Mutating a nanobody against the iron transporter FeoA

The target, FeoA from Dermacoccus, possibly a single domain of it: MIAASRDDANAPKVRPMTTLDLLRPGSHATVVGFDASRCADAVLCRLRELGFREGEQIEVVRRAPMGDPMVFRVCDYELCLRRRDAGAIRVDVL

The starting nanobody, numbered sequentially like the target: DVQLQASGGGSVQAGGSLRLSCVASQNIFEDALAGWYRQVPGSQRERVALIFLEAISIAGSVEGRFTISRDNAKNSIYLQMNNLKPEDSAVYYCRADKDSDYWGQGTQVTVSS

The two are predicted to dock like this:
């Protein structure tokens, strides 16, 4: 009998992995990391320099009429990114 | 060893437009972090617009008025500056950062009321 009452408080939490490309205009999120399988380390360094740094709060401002590119705001900067590049940026939705 | 030449500055009345150009001596802009900074005397250079691959960053103070672009065939980046204001007056420098960090000599933009 497999006990249904087995209790593993240390099991990893299932956290929805959300990327910036999936968010709708008006959403706010915090950058938590990058998907290394989608970007070389040199590309990730440059995305950080553009403003996509871990811990930064991002507002999704709009999408272009075809859904691509997307426009974001971080602090005093407007950032424009293709959806495929936004898909490399992991976020926690606020 | 890479040289950047900025041009296109000048004097213009408020509400006017200018287009700045930065030409590199080699093909560098295709995969460099590149863009435009500006500086008034006595202040730090401030970031205006950057481009890296297809990603673009624009300072909020010029959002909706300035547009950065790149033409890899001409080894150039551009800054289209519309609806200029007196506070946009500065020396504008282009930058390209790849294996080394390269800066242009600057081009003066002066916007009169």
């Amino acid at each position: 009998m497999i006990a249904a009452s087995r209790d593993d408080a240390n099991a990893p939490k299932v956290r929805p992995m959300t990327t910036l490309d999936l968010l709708r205009p008006g959403s706010h999120a915090t950058v938590v990391g990058f998907d290394a399988s989608r970007c070389a380390d040199a590309v990730l360094c440059r995305l950080r320099e553009l403003g996509f740094r871990e811990g930064e709060q991002i507002e999704v401002v709009r999408r272009a009429p075809m859904g691509d590119p997307m426009v974001f705001r971080v602090c005093d900067y407007e950032l424009c990114l293709r959806r495929r590049d936004a898909g490399a940026i992991r976020v926690d939705v606020l | 060893d890479v040289q950047l030449q900025a041009s296109g500055g000048g004097s213009v009345q408020a509400g006017g437009s200018l287009r700045l150009s930065c030409v590199a001596s080699q093909n560098i802009f295709e995969d460099a972090l590149a863009g435009w900074y500006r500086q008034v005397p006595g202040s730090q250079r401030e970031r205006v617009a950057l481009i890296f691959l297809e990603a673009i960053s624009i300072a909020g103070s010029v959002e909706g008025r300035f547009t950065i672009s790149r033409d890899n065939a001409k080894n150039s980046i551009y800054l289209q500056m519309n609806n200029l204001k007196p506070e946009d007056s500065a020396v504008y420098y282009c930058r390209a950062d790849k294996d080394s960090d390269y800066w242009g000599q600057g081009t003066q933009v002066t916007v009169s009321s």

The target site combines a helical patch (Ala42, Val43, Arg46, Leu50) with a strand from Tyr77 to Leu81, flanked by Asp76 and Arg82. Binder residues Ile56, Ile58 and Gly60 make backbone hydrogen bonds to target Cys80, Glu78 and Asp76, while binder Leu33, Leu50 and Phe52 rest on the helical patch. Every structure and binding outcome here is a computed prediction, not a measurement. Mutations are always in the binder, and each variant is compared with the parent sequence, the best design so far.

The first variant combines Leu53 to Arg in CDR2 with Lys98 to Ser in CDR3. Leu53 has no consistent contact, and Lys98 only grazes target Arg46. With both mutations, predicted affinity rises, and this becomes the parent sequence. Arg53 brushes target Val43, and Ser98 still grazes Arg46. Removing a positive charge near that arginine may help, but neither mutation can be credited alone.

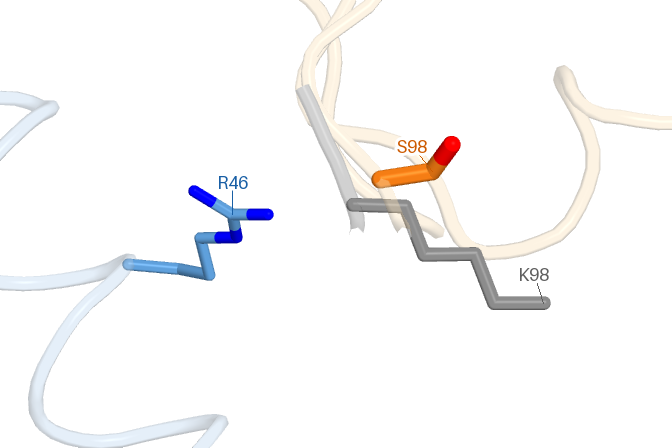
Lys98 to Ser beside target Arg46, with the old side chain gray, the new one orange and target residues blue. Only one of the repeated predictions is pictured each time, with dashes for its possible hydrogen bonds; the text goes by what most predictions agree on, which may be fewer bonds.

Glu54 in CDR2 lies against target Arg82 and forms salt bridges with Arg82 and Arg84. When Glu54 to Ser is examined, predicted binding matches the parent sequence, which is retained. Serine keeps the Arg82 contact without either bridge, suggesting that these charge pairs add little.

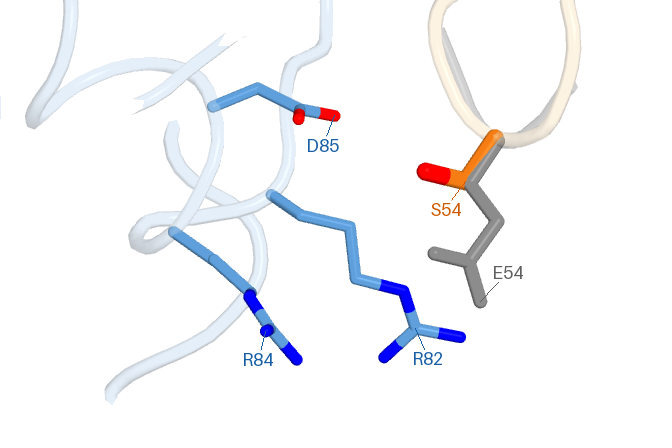
Glu54 to Ser, with target Arg82, Arg84 and Asp85.

Next, the same Glu54 goes to Asp, together with Ser57 to Lys, where the serine rests on target Leu79. The modelled association deteriorates sharply, and the pair is dropped. The binder cannot be placed reliably, so either the shorter acid or a positive charge beside hydrophobic Leu79 could be responsible.

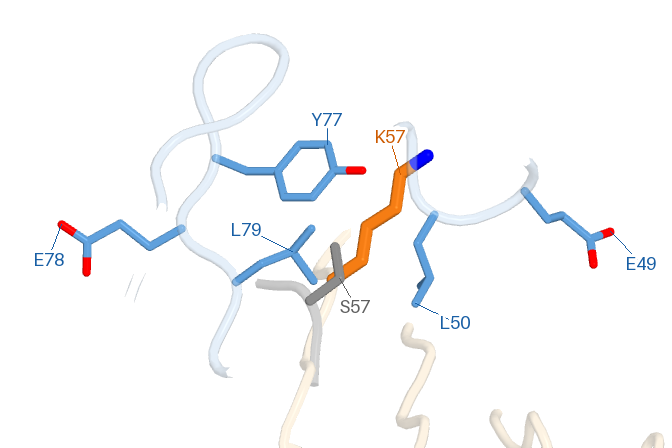
Ser57 to Lys, with target Glu49, Leu50, Tyr77, Glu78 and Leu79.

Ala55 in CDR2 lightly touches target Leu50, Cys80 and Leu81. For Ala55 to Gly, the predicted change is a large decrease in binding, so alanine stays. No dependable binding arrangement emerges. Glycine removes a methyl group and frees the backbone, which may unsettle the adjacent strand pairing.

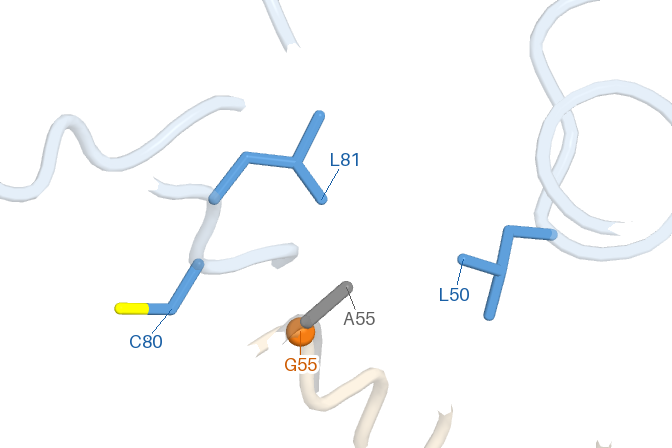
Ala55 to Gly, with target Leu50, Cys80 and Leu81.

Another variant pairs Arg53 to Leu, at the light contact with target Val43, and Glu54 to Asp, beside target Arg82 and Arg84. Should the binder carry both, its affinity is expected to fall steeply, and neither is kept. Its placement is again uncertain. Asp54 appears in both double variants that behave this way, making it a suspect, but it is never tested alone.

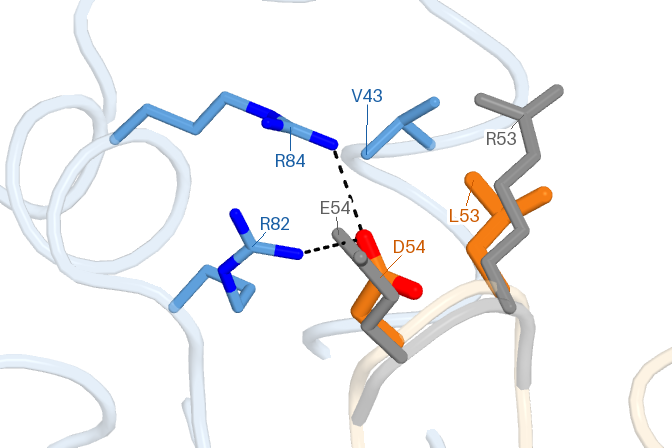
Glu54 to Asp and Arg53 to Leu, with target Val43, Arg82 and Arg84.

Ile56 to Leu and Ile58 to Leu alter the CDR2 residues whose backbones bond to target Cys80 and Glu78. The result is a predicted loss in binding, and the isoleucines remain. Both hydrogen bonds survive and Leu56 adds packing against Cys80, so the contacts do not explain it. Isoleucine, branched close to the backbone, may better support a strand.

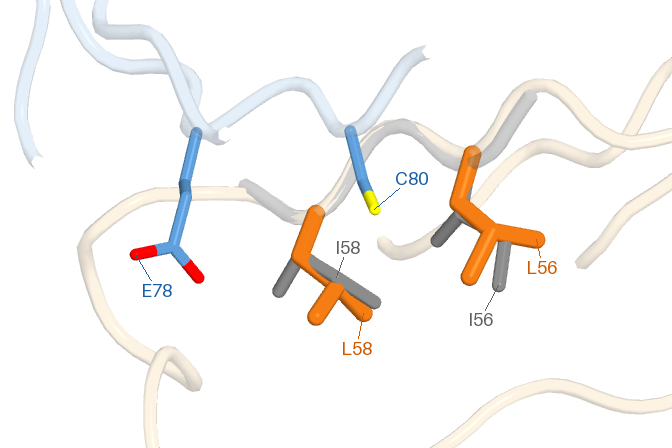
Ile56 to Leu and Ile58 to Leu, with target Glu78 and Cys80.

Ala59 in CDR2 sits against target Tyr77. With Ala59 to Leu, the modelled association improves greatly, giving a new parent sequence. Leucine probably covers more of the aromatic ring than a methyl group can. Binder Arg47 also gains a backbone hydrogen bond with Tyr77 and binder Ile58 now packs against target Glu78, although binder Glu63 loses its salt bridge to target Arg73.

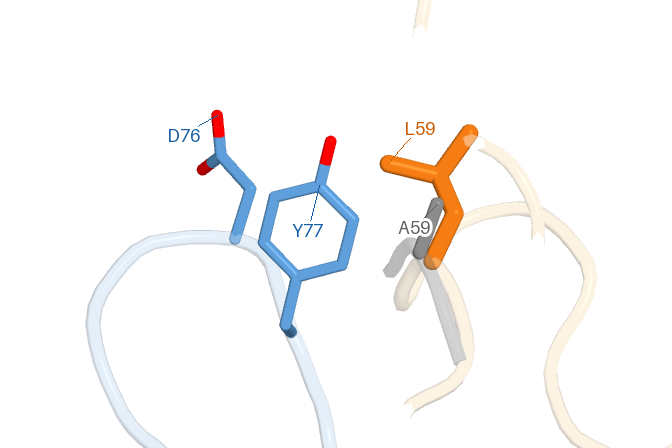
Ala59 to Leu, with target Asp76 and Tyr77.

Ser57 to Gly removes the side chain resting on target Leu79. The prediction shows no real change in binding, and serine stays. Glycine only skims target Glu78 and Leu79, while binder Arg47 gains contact with target Leu50. The serine side chain apparently contributes little.

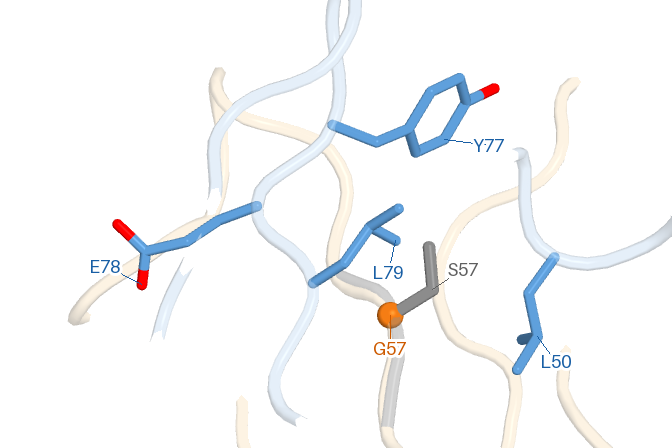
Ser57 to Gly, with target Leu50, Tyr77, Glu78 and Leu79.

Asp97 in CDR3 makes a salt bridge and a backbone hydrogen bond with target Arg46, close to the like charge of target Glu49. Should the binder carry Asp97 to Glu, its affinity is expected to hold steady, so the parent sequence stands. The longer acid reproduces all these interactions, the likely reason for the tie.

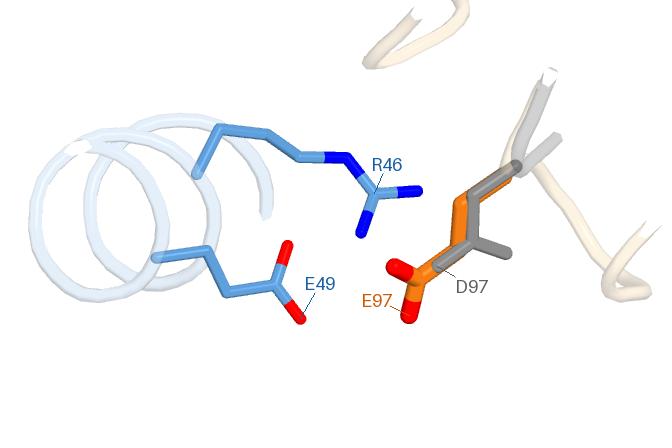
Asp97 to Glu, with target Arg46 and Glu49.

Asp97 to Lys reverses the charge facing those same two target residues. Predicted binding is on a par with the parent sequence, and aspartate is kept. Lysine bridges to Glu49 but brings a like charge near Arg46, whose backbone hydrogen bond now involves binder Ser98. One attraction and one repulsion seem to be traded for their mirror images.

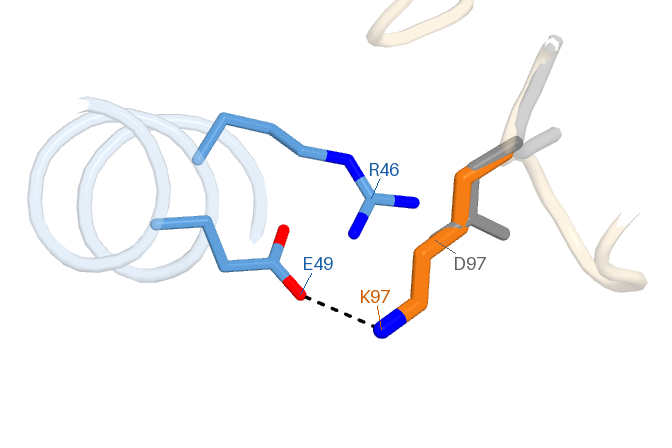
Asp97 to Lys, with target Arg46 and Glu49.

Ser57 to Leu revisits the contact with target Leu79. The modelled association improves, and this becomes the parent sequence. Leu57 reaches both Tyr77 and Leu79, plausibly extending the hydrophobic patch beside binder Leu59. Binder Phe52 gains contact with target Ala42, while binder Leu33 and Arg47 lose theirs with target Glu49.

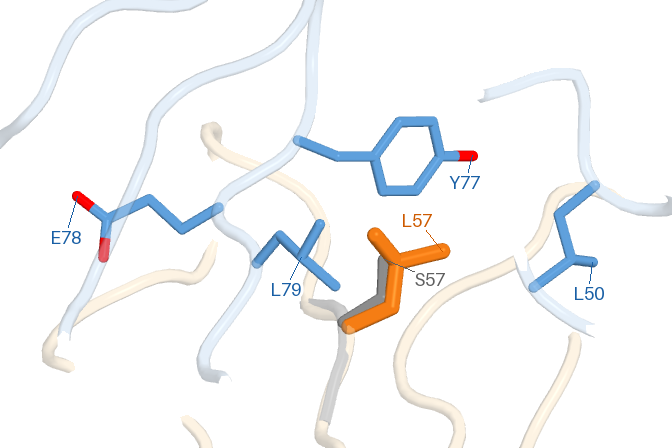
Ser57 to Leu, with target Leu50, Tyr77, Glu78 and Leu79.

Asp97 to Glu returns in this background, where the aspartate still holds target Arg46 by a salt bridge and a backbone hydrogen bond. No change in binding is predicted, and the mutation is set aside. Glutamate keeps the hydrogen bond, loses the bridge and approaches target Glu49, so the bridge appears dispensable.

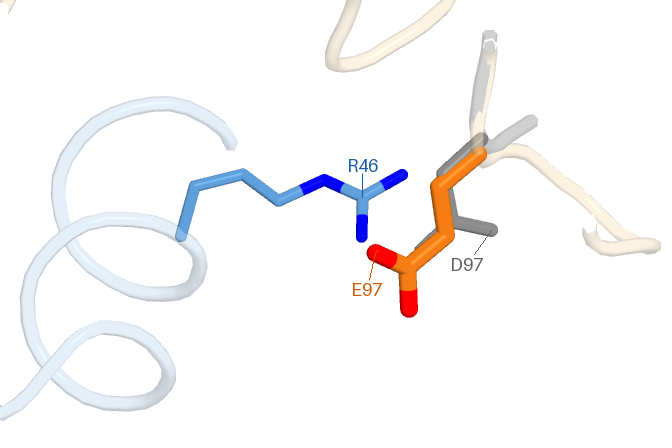
Asp97 to Glu, with target Arg46.

Glu54 now packs against target Arg82 and forms a salt bridge with it. Should the binder carry Glu54 to Met, its predicted affinity stays about level, and glutamate remains. Methionine preserves the packing without the charge, again suggesting that an acid is optional here.

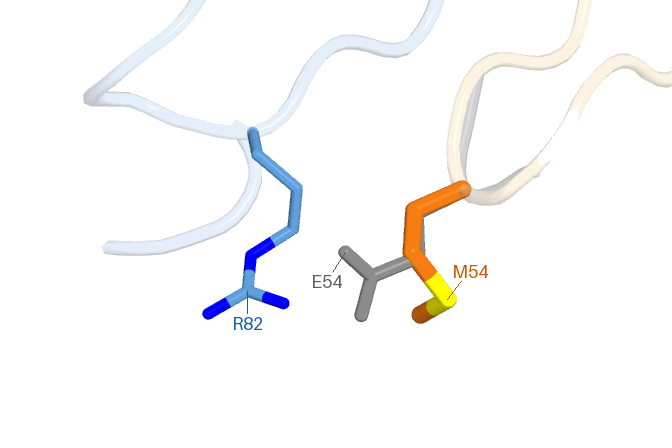
Glu54 to Met, with target Arg82.

Ser98 to Thr adds a methyl group where serine just reaches target Arg46. Computed binding is comparable to the parent sequence, which is retained. Threonine's contact is equally faint, probably too marginal to matter.

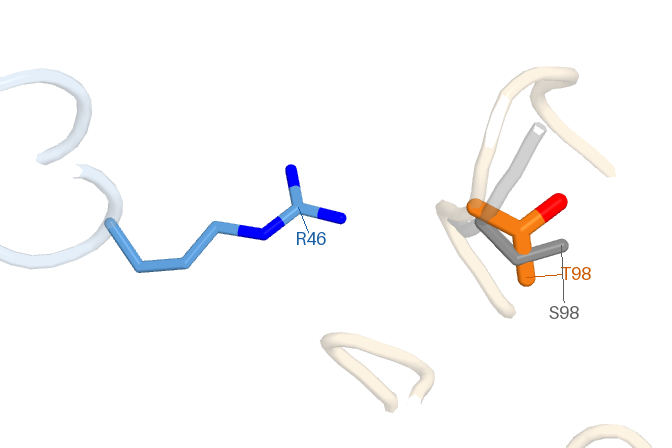
Ser98 to Thr, with target Arg46.

Leu33 to Lys in CDR1 comes with Leu59 to Tyr. The first leucine lies against target Arg46 and Leu50, the second against target Tyr77. With this pair, the modelled association deteriorates severely, and both leucines stay. The complex can no longer be modelled with confidence. Lysine may be repelled by Arg46, or tyrosine may be too bulky, and the two effects cannot be separated.

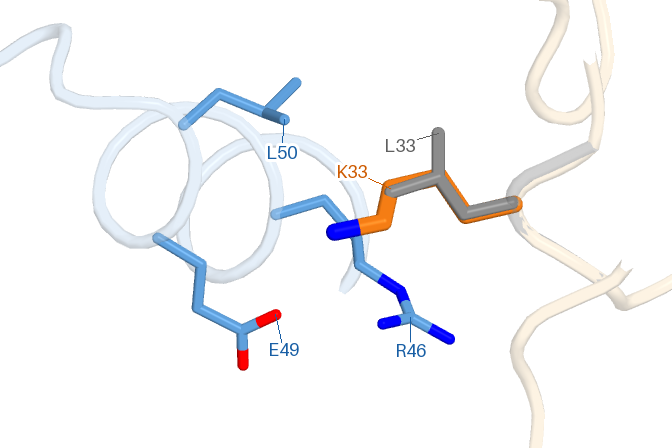
Leu33 to Lys, laid onto the parent's pose, with target Arg46, Glu49 and Leu50.

Ser98 to Glu introduces an acid at the faint contact with target Arg46. Predicted binding is essentially unchanged, and serine is kept. Glutamate still only grazes the arginine and forms no salt bridge, which may be why its charge brings nothing.

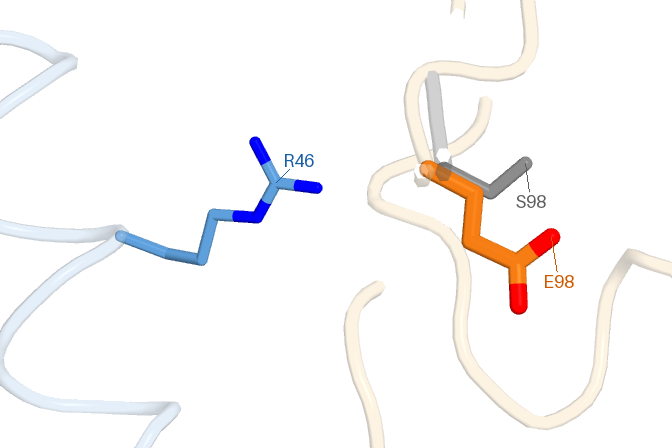
Ser98 to Glu, with target Arg46.

The best design carries Leu53 to Arg, Ser57 to Leu, Ala59 to Leu and Lys98 to Ser. Its interface is modelled confidently, and its predicted binding is far better than at the start.

Its sequence is: DVQLQASGGGSVQAGGSLRLSCVASQNIFEDALAGWYRQVPGSQRERVALIFREAILILGSVEGRFTISRDNAKNSIYLQMNNLKPEDSAVYYCRADSDSDYWGQGTQVTVSS

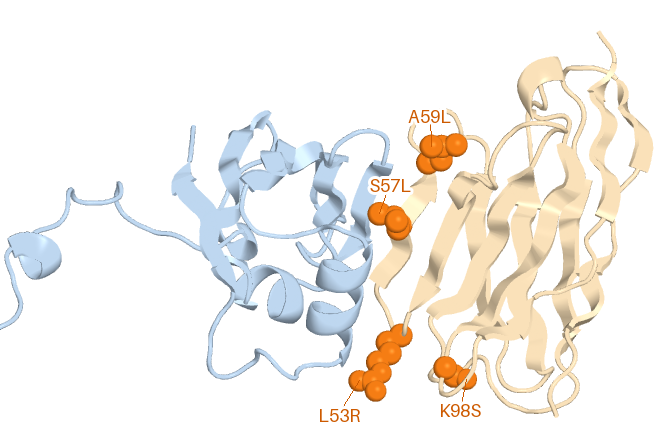
The final complex, with the target pale blue, the binder pale orange and the side chains that differ from the start as orange spheres.

The predictions favor a binder that pairs its backbone with target Asp76, Glu78 and Cys80 and covers target Tyr77 and Leu79 with aliphatic side chains. Leucine at binder position 59 gives the largest gain, and leucine at 57 adds to it. They also favor keeping Ala55, the Ile56 and Ile58 pair, and the jointly introduced Arg53 and Ser98. Hydrophobic binder residues Leu33, Leu50 and Phe52 cover the helical patch, though none is tested alone.

Charge pairing seems less important: binder position 54 accepts Glu, Ser or Met, 97 accepts Asp, Glu or Lys, and 98 accepts Ser, Thr or Glu. The predictions argue against glycine at 55, leucines at both 56 and 58, Asp54 combined with Lys57 or Leu53, and Lys33 combined with Tyr59.